# Fitting a nanobody to the strands and helices of an ABM domain

How can a binder cover greasy side chains while also satisfying the charges and backbone groups around them? This site, on an ABM domain-containing protein from Candidatus Tectomicrobia, posed that problem with leucines and phenylalanines lying near charged helical residues and a small polar loop.

Target sequence: MLTFTAKLTIKAGYEDEFECIMRMAVPKVREEPGNHAYIFHRSTDNPRVFMFYEVYENEEAFTAHRAHLKEMGIDLRALLDGSPALEFYEKLL

Starting nanobody: QVQLVESGGGLVQPGRSLRLSCAASGYISRYSQMAWYRQAPGKQRELVASIYGTFYPDYADSVKGRFTISRDNGKNTVYLQMNSLKPEDTAVYYCNVDQGKYWGQGTQVTVSS

Predicted complex (target, then binder):
Amino acid sequence: MLTFTAKLTIKAGYEDEFECIMRMAVPKVREEPGNHAYIFHRSTDNPRVFMFYEVYENEEAFTAHRAHLKEMGIDLRALLDGSPALEFYEKLL
Amino acid sequence: QVQLVESGGGLVQPGRSLRLSCAASGYISRYSQMAWYRQAPGKQRELVASIYGTFYPDYADSVKGRFTISRDNGKNTVYLQMNSLKPEDTAVYYCNVDQGKYWGQGTQVTVSS
Repeated sequence: MLTFTAKLTIKAGYEDEFECIMRMAVPKVREEPGNHAYIFHRSTDNPRVFMFYEVYENEEAFTAHRAHLKEMGIDLRALLDGSPALEFYEKLL
Repeated sequence: QVQLVESGGGLVQPGRSLRLSCAASGYISRYSQMAWYRQAPGKQRELVASIYGTFYPDYADSVKGRFTISRDNGKNTVYLQMNSLKPEDTAVYYCNVDQGKYWGQGTQVTVSS
């Protein structure tokens, strides 16, 4: 299992557009055979900051997820202020 | 401690290619971020490309489509394939691990007629 959090900072003025896009996309991501979790969060402190809790079967499943976002016409780089910050975890219990 | 050693820089003509390598000594998690930054004279150091593990690359807009970052965890090495080089790519290129935690010494890339 590949487990990580992805923290995204959105360009000022694009927060609502990003949220709208991802509200549509999240259910479709959860249908991916290799996706085990995709939970969408907004920061309580900074309205431009969002976080995804993500779990995939393996690295190939994550690569397929990135291709799936592209097929849906979702270009996160166009909306991001900087790069996603990822932190990886091992499930312990 | 981690030491980073860059190689592959040089002087090339516009439109040509170079491949940079950065070998790490010491422990680096297979999921750590490895990255290439560059600094031109009189400018601030800027991110060129980064990769988490071997499977999640990202690029600055100025190099997207021309540069490819890749990583070999077995060799503890990150690569930057630089195609279609332009004079604007002239800089010292630095290898980085974990968003500034460890830096290499840099390798000069000069693109000039």

Numbering runs sequentially along each chain, without an antibody scheme. All structures were computer models, and every effect on binding was predicted from them rather than measured.

Initially, the binder's CDR2 loop supplied Tyr52, Phe55 and Tyr56, which together covered the target's Leu2, Phe62, Leu86 and Phe88. From CDR1, Tyr31 joined this cluster and Arg30 formed a salt bridge with target Glu59.

## Step 1

The CDR2 swaps Y52K, F55Y and P57N drew a predicted verdict of greatly impaired binding. Binder Tyr52 had rested against target Leu86 and Phe88 and hydrogen-bonded to the Leu86 backbone. Lysine would bring charge to that greasy surface, and tyrosine at 55 an extra hydroxyl. The variant could not be placed reliably, so these explanations remained inferences.

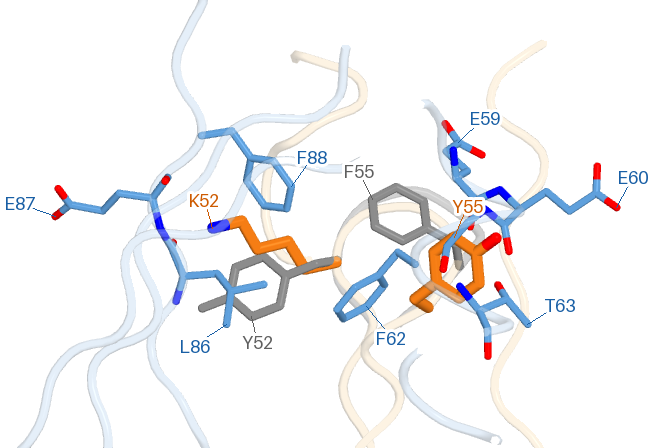
F55Y and Y52K are overlaid on the earlier pose near target Phe62, Leu86 and Phe88, with old side chains gray, new ones orange and target residues blue. In every panel, a dashed line is a polar contact in that particular model; the text goes by what most predictions agree on, which may be fewer bonds.

## Step 2

Applied to the starting design, T54D, F55W and P57R were predicted to be highly detrimental. Binder Phe55 had nestled among target Leu2, Glu59, Phe62 and Phe88, where tryptophan might be too large. The new Asp54 and Arg57 also risked repulsion from target Glu59 and Arg66, respectively. No dependable model emerged to separate these possibilities.

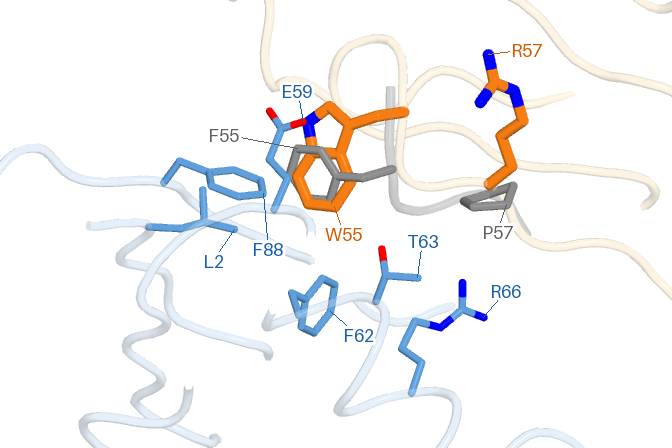
F55W and P57R are shown with target Leu2, Glu59, Phe62, Arg66 and Phe88.

## Step 3

The complex bearing R30H, F55H and D58F was likely far looser than with the running best. Histidine, usually uncharged, would poorly replace binder Arg30 opposite target Glu59, and offered a smaller, more polar ring at 55. The new contacts, including any from Phe58 in CDR2, were uncertain.

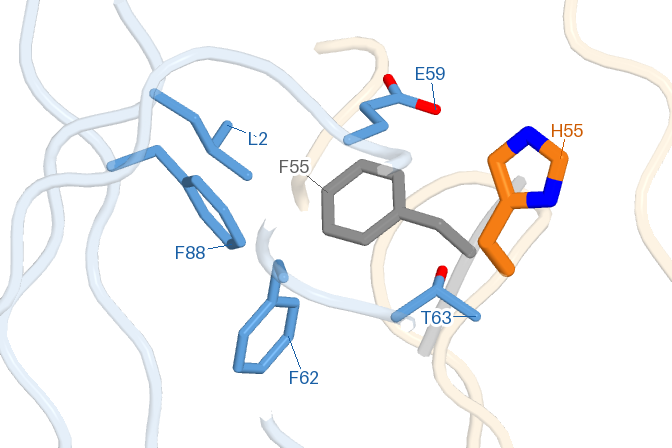
F55H is shown with target Leu2, Glu59, Phe62 and Phe88.

## Step 4

With Y52F, F55P and D58F, the predicted grip loosened sharply. The binder lost the hydroxyl of Tyr52, a plausible partner for the target's Leu86 backbone, while proline removed the aromatic ring at 55 and constrained the loop. No convincing arrangement was found, and the starting design remained the running best.

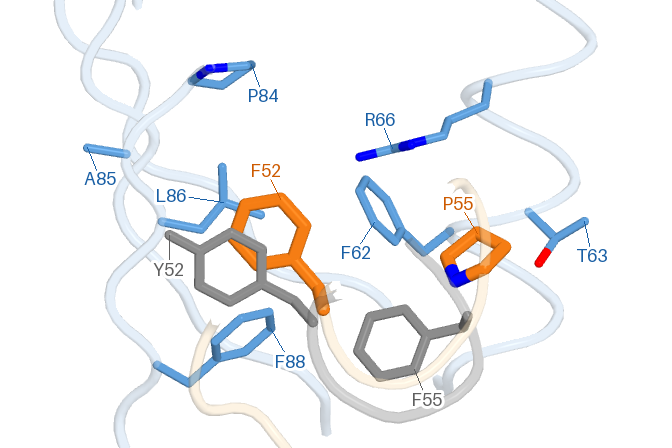
Y52F and F55P are shown with target Phe62, Ala85, Leu86 and Phe88.

## Step 5

For R30Y and Q99F, the predicted verdict was an improved binder. Tyr30 traded the salt bridge to target Glu59 for a hydrogen bond and close contact with the same residue. In CDR3, Gln99 had lacked a steady partner, whereas Phe99 lay against target Ala85. Binder Gln33 also gained a hydrogen bond to target Ser83. Added surface coverage may have helped, though neither swap was isolated. Both were carried into the new running best.

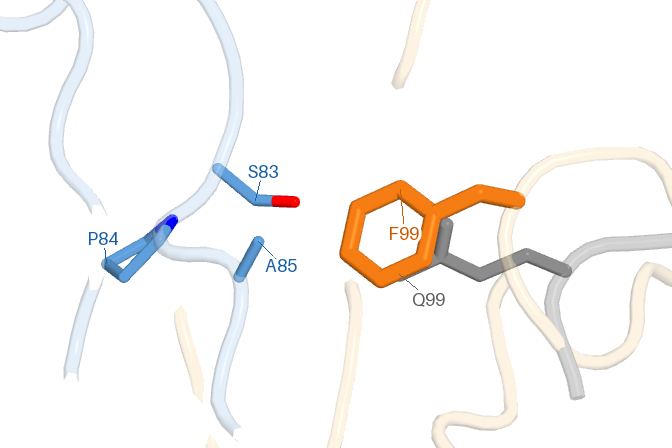
Q99F is shown with target Ser83, Pro84 and Ala85.

## Step 6

Applied next, S50E and F99H were predicted to be detrimental. Binder Ser50, in CDR2, had only grazed target Ser83, and a longer, charged glutamate may have been hard to accommodate there. Histidine changed the ring facing target Ala85, but the model was too uncertain to show the consequence.

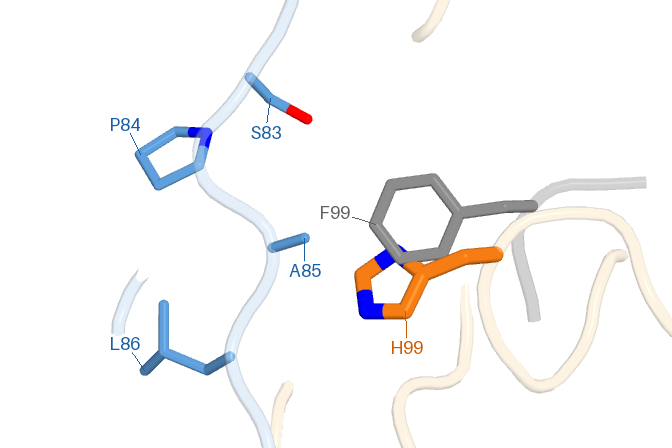
F99H is shown with target Ser83, Pro84, Ala85 and Leu86.

## Step 7

The complex with P57Q and D58Y was likely no different in strength from the running best. Binder Asp58 had skimmed the target, whereas Tyr58 lay along its loop residues Leu80, Gly82, Ser83 and Pro84 and hydrogen-bonded to the Gly82 backbone. However, Gln57 lost proline's backbone hydrogen bond to target Arg66, which binder Phe55 picked up. Binder Ser50 likewise replaced Gln33 in bonding to target Ser83. Gains and losses may have cancelled, and neither swap was kept.

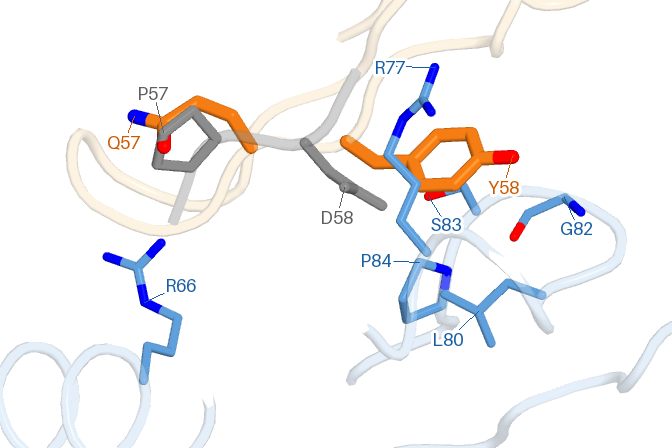
D58Y and P57Q are shown with target Arg66, Leu80, Gly82, Ser83 and Pro84.

## Step 8

Under Y31F and Y59F, the modelled grip loosened greatly. Each swap removed just a hydroxyl: binder Tyr31 had leaned on target Leu2 and Phe88, and Tyr59 in CDR2 had brushed target Arg77. Those contacts did not explain so large an effect, and the variant's position was unresolved.

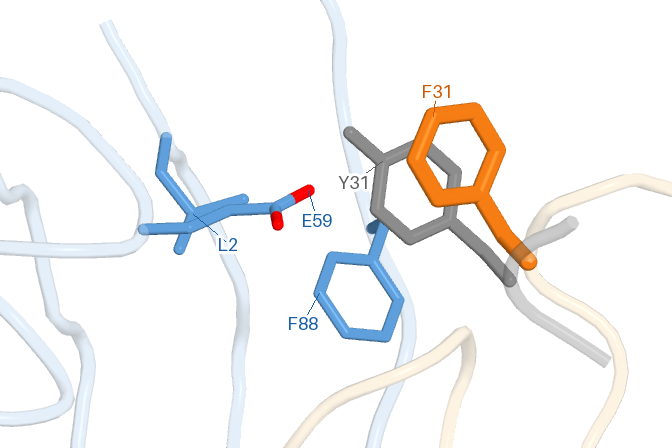
Y31F is overlaid on the earlier pose beside target Leu2, Glu59 and Phe88.

## Step 9

The predicted verdict on Q33E, Y52W and D58Y was a severely impaired binder. By now, binder Tyr52 hydrogen-bonded to the backbone of target Pro84 and Leu86 while touching Ala85, Leu86 and Phe88. Tryptophan probably could not reproduce that fit, and Glu33 put a charge where CDR1 had bonded to target Ser83. No trustworthy complex showed whether Tyr58 still reached the loop.

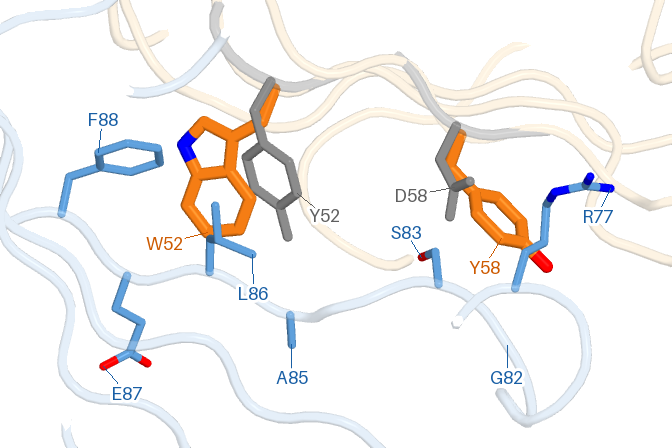
Y52W and D58Y are overlaid on the earlier pose near target Gly82, Ser83, Leu86 and Phe88.

## Step 10

Together, Q33E, Y52W and P57W were predicted to harm binding greatly. Again the model did not settle, leaving the new Trp57's relation to target Arg66 unknown. The swaps shared with step 9 were the natural suspects, since both altered hydrogen-bonding partners of the target's stretch from Ser83 to Leu86.

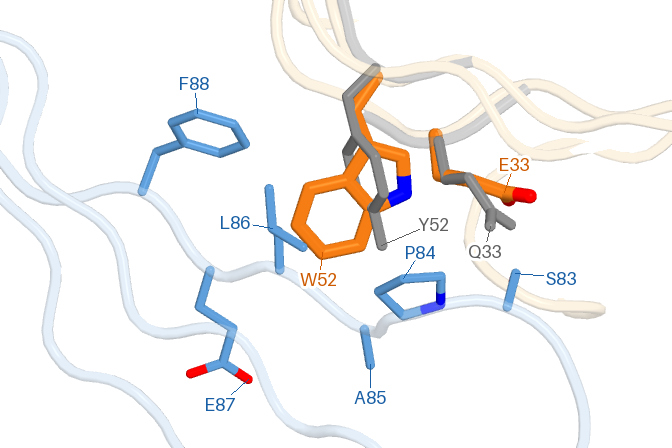
Y52W and Q33E are overlaid on the earlier pose beside target Ser83, Pro84, Leu86 and Phe88.

## Step 11

The complex carrying F55I, Y56R and F99L was likely much looser than with the running best. Binder Tyr56 had contacted target Phe62, Arg66 and Leu86, so arginine there risked both charge repulsion and a poor match to nonpolar neighbours. Positions 55 and 99 stayed hydrophobic but lost their flat rings. No new contacts could be assigned with confidence.

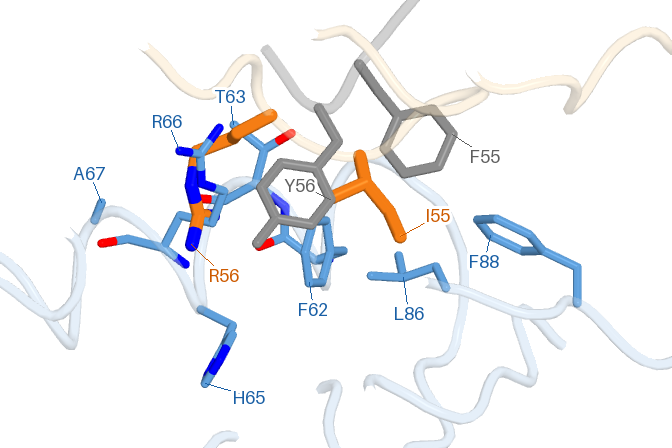
F55I and Y56R are overlaid on the earlier pose near target Phe62, Arg66, Leu86 and Phe88.

## Step 12

With S50D, Y56D and Y59I, the expected grip weakened drastically. Binder Asp56 might in principle have paired with target Arg66, but would leave Phe62 and Leu86 poorly covered. The other swaps altered light contacts with target Ser83 and Arg77. Without a credible structure, the cause stayed open.

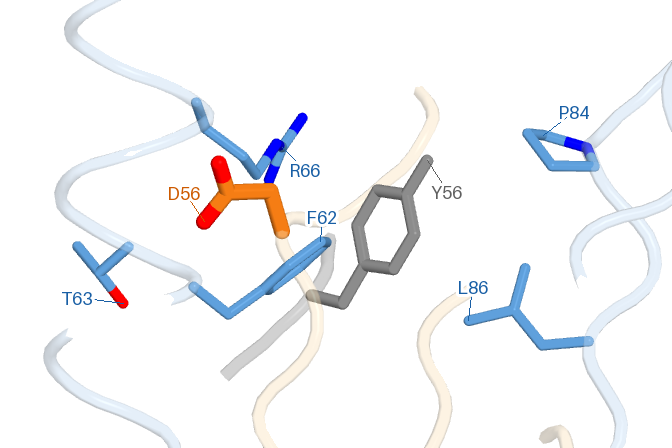
Y56D is overlaid on the earlier pose beside target Phe62, Arg66 and Leu86.

## Step 13

For Y52V, Y56W and F99Y, the computed verdict was a much poorer binder. Valine at 52 lacked the reach and hydroxyl that had suited the target's strand, tryptophan at 56 may have crowded target Phe62, and Tyr99 added polarity to the ring facing target Ala85. The variant's placement was again doubtful.

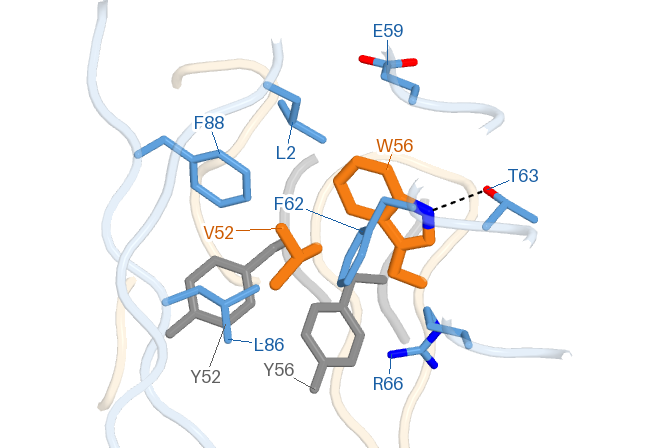
Y56W and Y52V are shown with target Phe62, Arg66, Leu86 and Phe88.

## Step 14

Applied to the running best, P57W, D58Y and F99R were predicted to be highly beneficial. Trp57 exchanged proline's backbone hydrogen bond for contact with target Arg66, a pairing that suits a broad ring and a flat cation. Tyr58 again covered the target's loop and bonded to the Gly82 backbone, while Arg99 preserved contact with target Ala85.

Binder Tyr56 also left Arg66 and gained target Phe4 and Pro84, and binder Ser50 hydrogen-bonded to target Ser83. Since D58Y had brought no net gain in step 7, the accompanying swaps probably mattered. All three entered the new running best.

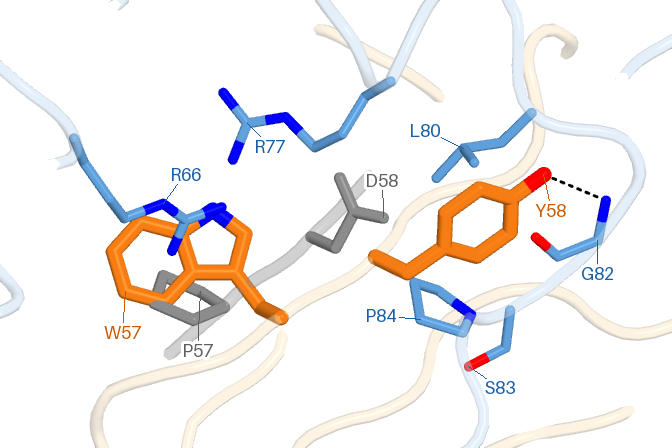
D58Y and P57W are shown with target Arg66, Leu80, Gly82, Ser83 and Pro84.

## Step 15

The complex bearing Y31F, T54S and Y58T was likely far looser than with the running best. Threonine seemed too short to span the target's loop as binder Tyr58 had, while T54S trimmed a marginal contact with target Glu59. As in step 8, a variant containing Y31F could not be positioned reliably, though that swap was never tested alone.

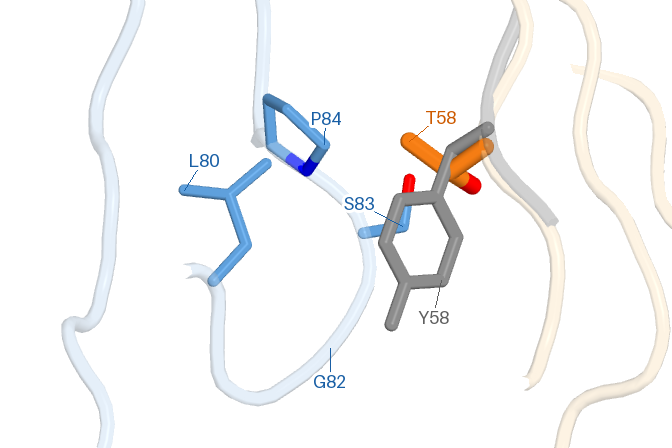
Y58T is overlaid on the earlier pose beside target Leu80, Gly82, Ser83 and Pro84.

## Step 16

With F55M and Y56L, the predicted grip slackened greatly. Met55 made a backbone hydrogen bond to target Arg66 but gave up phenylalanine's contacts with Leu2, Glu59, Phe62 and Phe88. Leu56 kept target Phe62 and Leu86 and gained Arg66, but lost Phe4 and Pro84. Even a new salt bridge from binder Arg99 to target Glu87 did not compensate, suggesting that aromatic shape mattered beyond hydrophobicity alone.

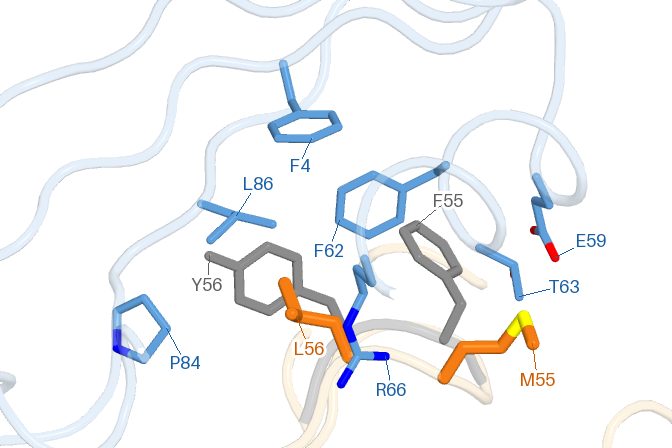
Y56L and F55M are shown with target Phe4, Phe62, Arg66, Pro84 and Leu86.

## What this target wants from a binder

The overall best came from step 14 and differed from the start by R30Y, P57W, D58Y and Q99R. It was predicted to bind far better, although its modelled interface was only moderately certain.

Final nanobody: QVQLVESGGGLVQPGRSLRLSCAASGYISYYSQMAWYRQAPGKQRELVASIYGTFYWYYADSVKGRFTISRDNGKNTVYLQMNSLKPEDTAVYYCNVDRGKYWGQGTQVTVSS

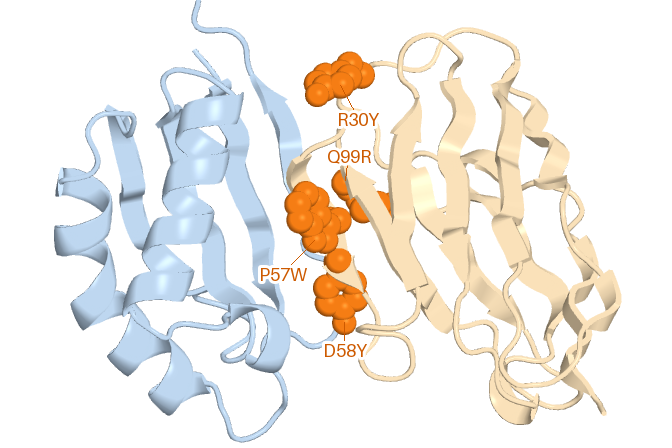
The final complex shows the target in pale blue and the binder in pale orange, with side chains changed from the start as orange spheres.

The predictions favored an aromatic core of binder Tyr31, Tyr52, Phe55 and Tyr56 over the target's Leu2, Phe4, Phe62, Leu86 and Phe88, with Tyr52 also bonding to backbone. Every variant that altered this core fared much worse, although always with several swaps at once.

Around the core, they favored binder Tyr30 against target Glu59, Trp57 against Arg66 and Tyr58 along the loop from Leu80 to Pro84. Neutral polar side chains at binder positions 33 and 50 suited target Ser83, and either phenylalanine or arginine at 99 could cover target Ala85. They argued against acids at 33 and 50, against charging or resizing the core rings, and against trading aromatic coverage for a peripheral salt bridge.